# Tuning a minibinder against a plant autophagy-related protein

The target is an autophagy-related protein from Pentapetalae, possibly a single domain of it.

Target sequence: MAKSSFKLEHPLEKRQGEVARIRSKYPDRIPVIIEKSEKSMVPDIDKNKYLVAADSSVGQFVFVIRKRIKLSAEEAIFVFVNNTLPPTAALMSAIYEENKDEDGFLYMTYSGENTFGSLIQP

Starting binder: GSEEELEEEERRLIRIYRNYQAQLEALKAMLAKTSPDDEEERKEIKEFIESLKRGMARVMARYLRVKRRRAQ

The two are predicted to dock like this:
Amino acid sequence: MAKSSFKLEHPLEKRQGEVARIRSKYPDRIPVIIEKSEKSMVPDIDKNKYLVAADSSVGQFVFVIRKRIKLSAEEAIFVFVNNTLPPTAALMSAIYEENKDEDGFLYMTYSGENTFGSLIQP
Amino acid sequence: GSEEELEEEERRLIRIYRNYQAQLEALKAMLAKTSPDDEEERKEIKEFIESLKRGMARVMARYLRVKRRRAQ
């Protein structure tokens, strides 16, 4: 199981309470925690908590994340759930229901092409 | 590497390429739905599209090298 900096910094009760408040106020939004894969060389993201429309696709979310991390024009990112690359056309609502954490957040990671391609380590 | 390592690398490169293709299609659809007046958003989408095309070219080049090595 991948270690999440957000989980390490926030007790389960606090995370559950936050999700409950979010879901009460924004019932059609998906609360997502996005973090950089430990070995990725792409820039760190400055915001890791997102409320995502349930009917948006994984591809639309990838675009949002790319804008946030200010990649060079020549780099792309990949977004993972449980170390698995979700289908780009999948609805975020479907990903959420299948993969949400016990605290109610959906946890995802992002990485660059080199980390995904497994060519960074000799 | 071993024949098994080359086989795995070839399959991995195909998955990367397919994912790039899917992302590219999603971005083209997003661009088609973005207001012509939202110049900044359209510019950002177009830049990402060009980034994906360059990534696809890099992956294709590596795929062909791996495929060539496996044929030896």

All structures and outcomes here are computed, and none has been checked by experiment.

## 1. F48W, R54S and R58E

Against the starting design, the F48W/R54S/R58E variant loses on predicted affinity. It has no reliable pose, so only the old contacts offer clues. All three positions are on the binder's helix 2. Phe48 rests on the target's Phe63 and Arg66, and Arg54 lies against the target's Glu74. Arg58 hydrogen-bonds to the Glu74 backbone and forms a salt bridge with the target's Glu113.

Removing both arginines and putting a glutamate near acidic loops plausibly hurts, though the bulkier tryptophan could also contribute. The starting binder remains the working design.

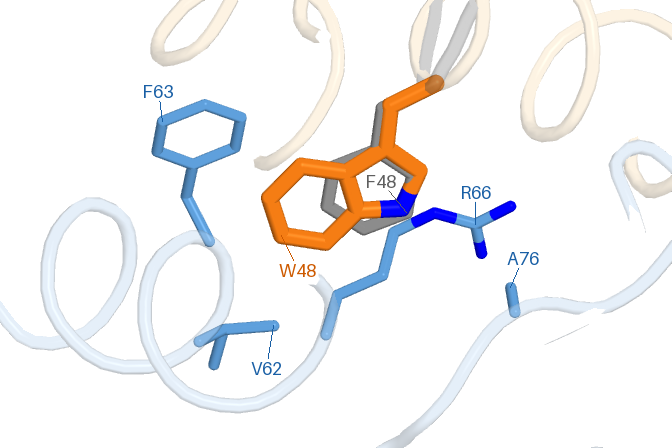
F48W laid onto the earlier pose near target Val62, Phe63, Arg66 and Ala76, with the old side chain gray, the new one orange and target residues blue. The close-ups each come from a single predicted structure, whose polar contacts are dashed; the text counts only contacts that most of the models share.

## 2. G55A

Once G55A is made, binding is expected to increase relative to the working design. Gly55, on binder helix 2, has no consistent contact with the target, and Ala55 only grazes the target's Glu74. That seems too little to explain the gain. Alanine favors a helix much more than glycine does, so the likelier benefit is a steadier helix beside Arg54 and Arg58. G55A is carried forward.

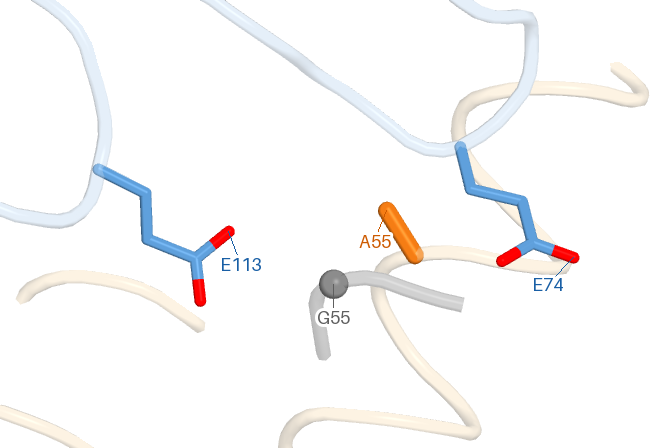
G55A with target Glu74 and Glu113.

## 3. Q23F, L27F and E44Q

Should Q23F, L27F and E44Q be adopted, the target is predicted to be held far more weakly. The variant cannot be placed with any confidence. In the working design, helix 1 uses Gln23 to hydrogen-bond to the backbone of the target's Ile77, and Leu27 to cover the target's Phe63. On helix 2, Glu44 forms a salt bridge with the target's Lys67.

Phenylalanine cannot supply that hydrogen bond, a ring at 27 may crowd Phe63, and glutamine has no charge to offer Lys67. Any of these could matter, and all three swaps are dropped.

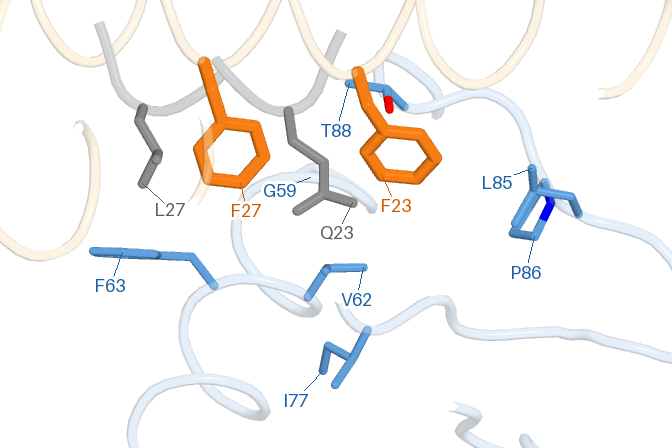
Q23F and L27F among target Gly59, Val62, Phe63, Ile77, Leu85, Pro86 and Thr88.

## 4. I16A

Against the working design, the I16A variant loses heavily on predicted affinity. Ile16, on binder helix 1, nestles against the target's strand residue Phe78 and loop residues Glu113 and Phe116. With alanine there, no dependable pose emerges. A methyl group is probably too short to reach this largely aromatic patch, leaving a gap where the isoleucine was. Ile16 stays.

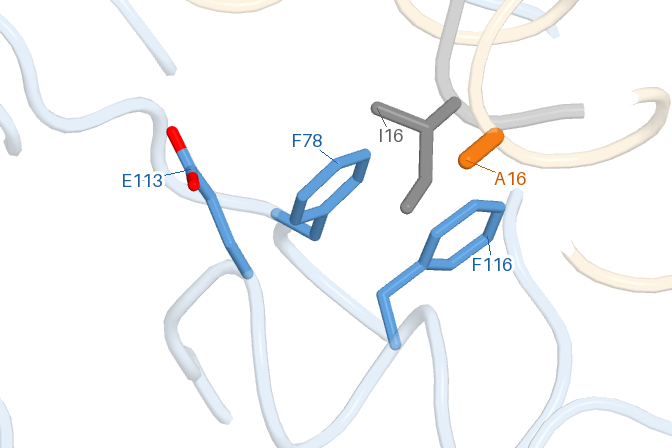
I16A with target Phe78, Glu113 and Phe116.

## 5. I16E, N19W and F48Q

With I16E, N19W and F48Q in place, binding is expected to stay about level with the working design. Binder Glu16 still reaches the target's Phe78 but gives up Glu113 and Phe116. Neighboring binder residues also let go: Arg12 and Tyr20 lose hydrogen bonds to Glu113, and Arg15 leaves Phe116.

Meanwhile, binder Trp19 keeps the contacts Asn19 had with Phe78 and Leu85, spreads onto Val62, Val79 and Pro86, and hydrogen-bonds to the Ile77 backbone. Binder Gln48 leaves Lys67 but stays against Phe63 and Arg66, hydrogen-bonding to the backbone of the former and to the latter. Binder Glu44 also picks up Phe63. Gains and losses may simply cancel, and the working design is unchanged.

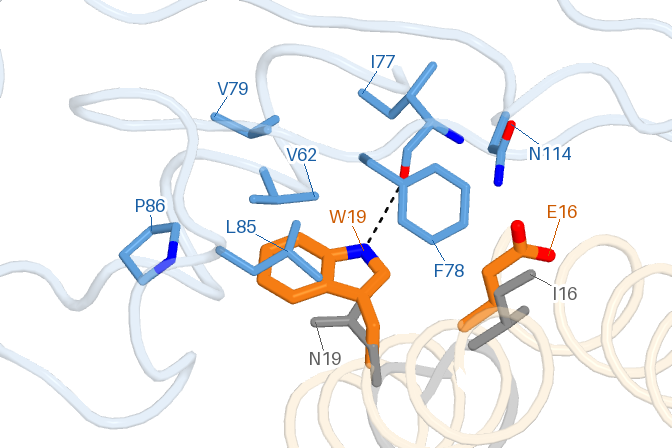
N19W and I16E with target Val62, Ile77, Phe78, Val79, Leu85 and Pro86.

## 6. I45R, F48Y and R58E

If I45R, F48Y and R58E go in together, the modelled hold on the target becomes much weaker, with no trustworthy pose. On binder helix 2, Ile45 normally leans on the target's Phe63, Phe48 touches Phe63, Arg66 and Lys67, and Arg58 pairs with Glu113.

An arginine at 45 would bring positive charge toward Arg66 and Lys67, while a glutamate at 58 would face the negative Glu113. R58E has now appeared in two losing variants, which makes it suspect, but neither isolates it. Nothing is kept.

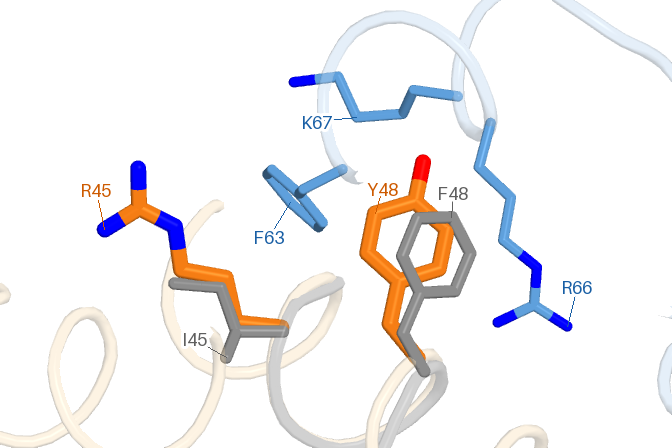
F48Y and I45R laid onto the earlier pose beside target Phe63, Arg66 and Lys67.

## 7. Y20L, F48Y and S51A

The Y20L/F48Y/S51A variant beats the working design on predicted affinity. Binder Tyr48 keeps the target's Phe63 and Arg66, trades Lys67 for Ala76, and adds a hydrogen bond to the Ile77 backbone. Binder Leu20 retains Phe78 but loses the Ala76 contact and Glu113 hydrogen bond that Tyr20 made. Binder Ala51 gives up serine's hydrogen bonds to Arg66 and the Ala73 backbone, only brushing Arg66 and the loop from Ala73 to Glu75. Binder Arg12 and Ile16 also lose Glu113, and Arg15 loses Phe116.

One reading is that smaller side chains at 20 and 51 let Tyr48 settle against the target's backbone. The credit cannot be divided, but F48Y is evidently acceptable in this company. All three swaps are carried forward.

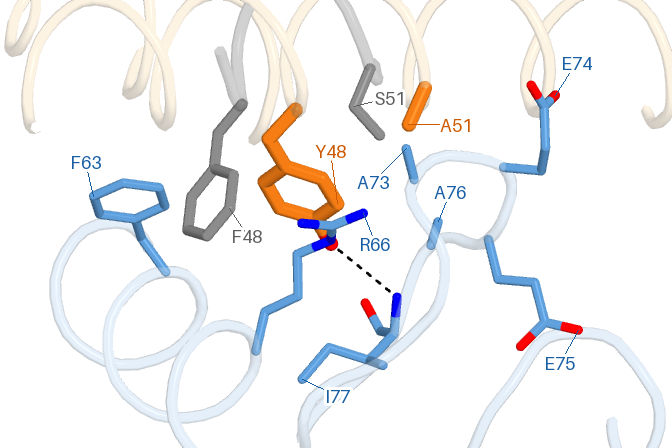
F48Y and S51A with target Phe63, Arg66 and the stretch from Ala73 to Ile77.

## 8. I45L

Once I45L is introduced, binding is expected to fall far below that of the working design. Binder Leu45 sits against the target's Phe63 just as Ile45 does. Elsewhere, binder Gln23 gains contact with the target's Thr88 while Asn19 loses its hydrogen bond to it. These small changes do not explain so large a drop. Ile45 is retained.

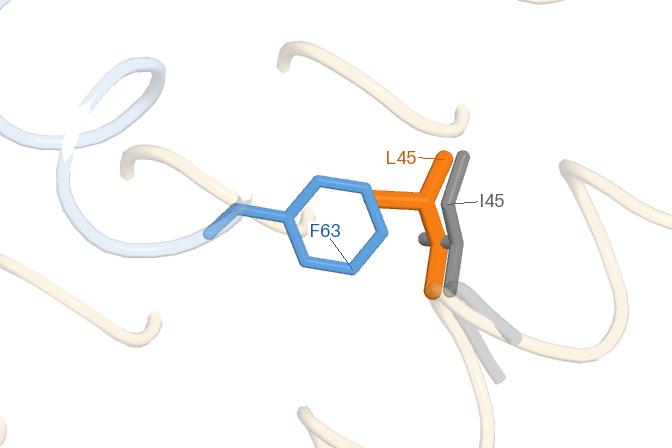
I45L beside target Phe63.

## 9. Q23R

Should Q23R be adopted, the predicted grip on the target is far looser, and the binder finds no convincing pose. The swap removes the amide with which binder Gln23 hydrogen-bonds to the target's Ile77 backbone. Arginine can donate hydrogen bonds too, but it is longer and charged, and probably fits poorly in these largely nonpolar surroundings. Together with the earlier variant containing Q23F, this suggests the site wants glutamine's size and polarity. Gln23 stays.

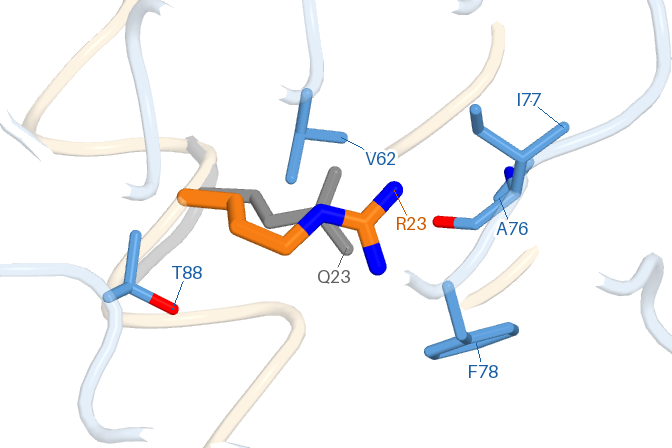
Q23R laid onto the earlier pose near target Val62, Ala76, Ile77, Phe78 and Thr88.

## 10. E41W

Against the working design, the E41W variant comes out behind on predicted affinity. Glu41, on binder helix 2, forms a salt bridge with the target's Lys67. Trp41 lies against both Lys67 and Phe63, but has no charge to pair with the lysine. The extra nonpolar contact apparently fails to repay the lost salt bridge, so Glu41 is kept.

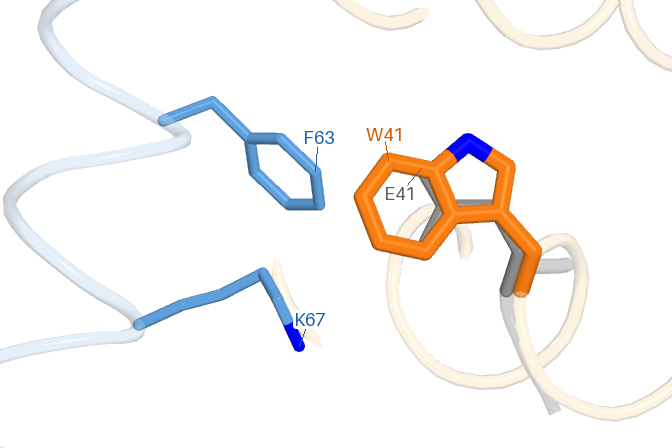
E41W with target Phe63 and Lys67.

## 11. N19D, L20F and Y48F

With N19D, L20F and Y48F combined, binding is expected to drop sharply, and the pose becomes uncertain. Binder Asn19 touches the target's Phe78 and Leu85 and hydrogen-bonds to Thr88, so aspartate would put a charge beside nonpolar residues. Phe20 adds bulk where binder Leu20 meets Phe78. Phe48 lacks the hydroxyl that binder Tyr48 offers the Ile77 backbone.

Earlier designs accommodate both Phe48 and a ring at 20, so the aspartate or the combination may be responsible. The working design stands.

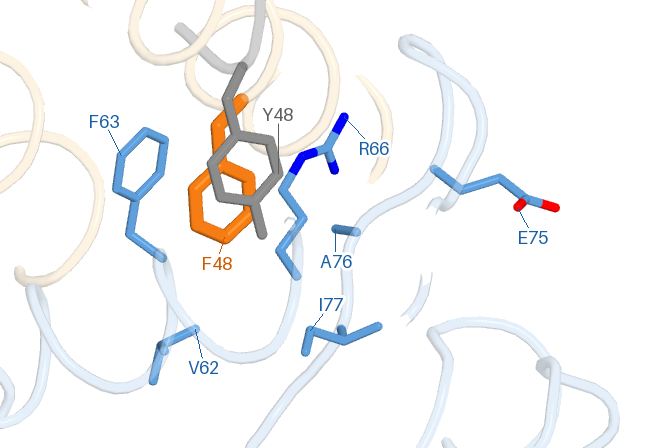
Y48F with target Val62, Phe63, Arg66, Glu75, Ala76 and Ile77.

## 12. L20K

If L20K is adopted, the target is predicted to be bound much less tightly. Binder Leu20 rests on the target's Phe78, whereas Lys20 hydrogen-bonds to the backbones of Ala73 and Glu74 and ends up near the like-charged Arg66. The pose shifts, and binder Ile16 loses Phe78, Gln23 loses its bond to Ile77, and Glu41 loses its salt bridge to Lys67. The new hydrogen bonds seem poor compensation for disturbing both helices. Leu20 remains.

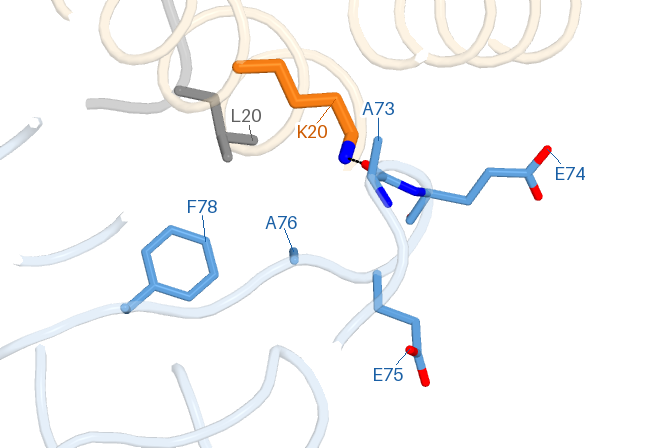
L20K with target Ala73, Glu74, Glu75, Ala76 and Phe78.

## 13. A26T

Against the working design, the A26T variant wins on predicted affinity. Ala26, on binder helix 1, makes only glancing contact with the target's Gly59 and Thr88. Thr26 fits against Gly59 and Gln60 on the target's helix. Glycine has no side chain and leaves room at the surface, which the slightly larger threonine probably fills. A26T joins the working design.

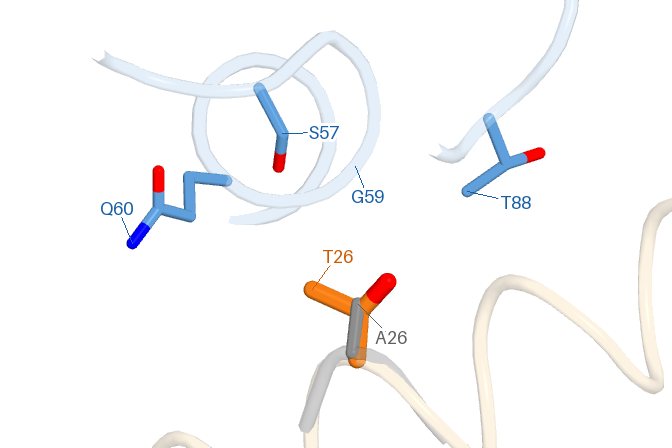
A26T with target Ser57, Gly59, Gln60 and Thr88.

## 14. R12A

After R12A, binding is expected to remain roughly where it is. Arg12, on binder helix 1, lies against the target's Gly117 and hydrogen-bonds to its backbone. Ala12 loses both interactions and touches Ile120 instead. These residues are in the target's C-terminal tail, where contacts may be worth little or be easily exchanged. With no gain, the working design keeps Arg12.

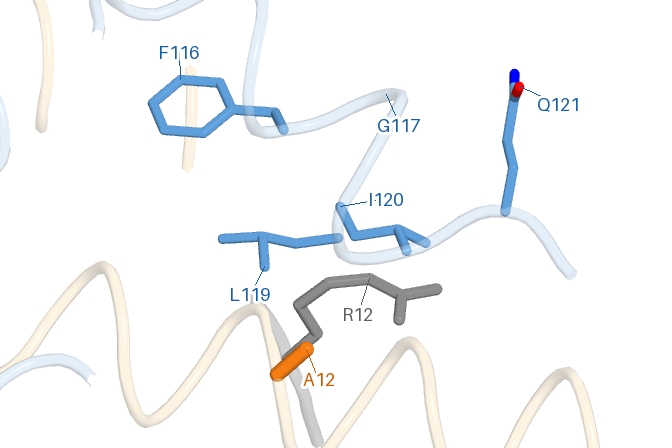
R12A with target Phe116, Gly117, Leu119, Ile120 and Gln121.

## 15. A22G and E44D

Should A22G and E44D be adopted, the target is predicted to be held more tightly. Binder Ala22 sits on the target's Thr88, which Gly22 hardly reaches. Binder Asp44 stays against Lys67 but lacks the salt bridge Glu44 made. Binder Asn19 also loses its Phe78 contact and its hydrogen bond to Thr88.

These are all losses, so the contacts do not explain the improvement. Shorter side chains might let the helices seat more comfortably, but that is a guess. Both swaps are carried forward.

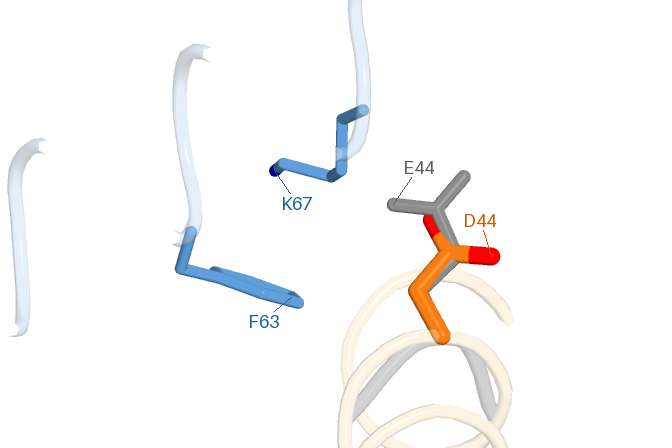
E44D with target Phe63 and Lys67.

## 16. R12A and I45L

Against the working design, the R12A/I45L variant roughly ties on predicted affinity. Binder Ala12 loses arginine's hydrogen bond to the target's Gly117 backbone and just skims Ile120, while binder Arg15 gains a hydrogen bond to the Ile120 backbone. Leu45 keeps the contact with Phe63, which binder Asp44 now touches as well.

I45L alone was very costly in variant 8, so its effect seems to depend on the surrounding sequence, perhaps including neighboring Asp44. Neither swap is kept.

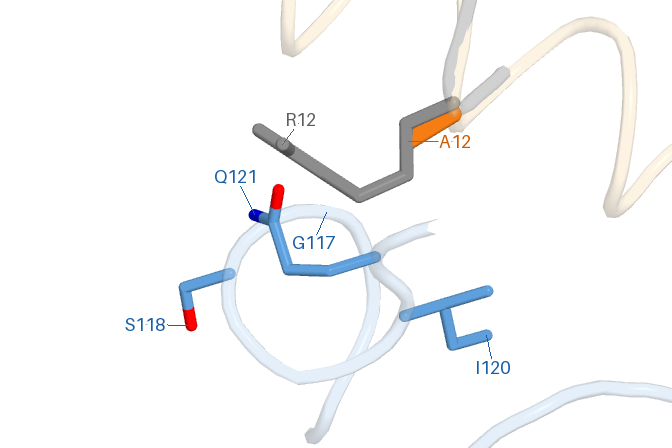
R12A with target Gly117, Ser118, Ile120 and Gln121.

## The resulting design

The best design is variant 15, which carries Y20L, A22G, A26T, E44D, F48Y, S51A and G55A. It is predicted to bind far better than the starting binder, with a confidently modelled interface.

Final binder: GSEEELEEEERRLIRIYRNLQGQLETLKAMLAKTSPDDEEERKDIKEYIEALKRAMARVMARYLRVKRRRAQ

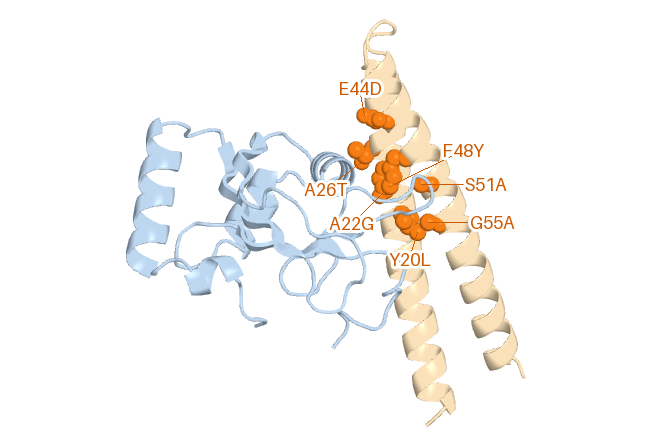
The final complex, with the target pale blue, the binder pale orange and side chains that differ from the start as orange spheres.

## What this target wants

The predictions favor nonpolar cover over two target patches. Binder Ile16 and Leu20 meet Phe78, with Ile16 and Val59 reaching Phe116, while binder Leu27, Met30, Ile45 and Tyr48 surround Phe63. Between these patches, the target's Ile77 backbone takes hydrogen bonds from Gln23 and Tyr48.

They also favor matching charges at the edges, with binder Glu41 opposite Lys67, and Arg54 and Arg58 opposite Glu74 and Glu113. A modest side chain such as Thr26 suits the surface at Gly59, and alanine does better than glycine at binder position 55. Small residues at 22 and 51 and aspartate at 44 appear in winning combinations, though none is tested alone. Position 12 seems forgiving.

The predictions disfavor alanine at binder position 16, lysine at 20, arginine at 23 and tryptophan in place of Glu41. Reversing the charge at 58 looks risky, and leucine at 45 ranges from about neutral to very costly depending on the rest of the binder.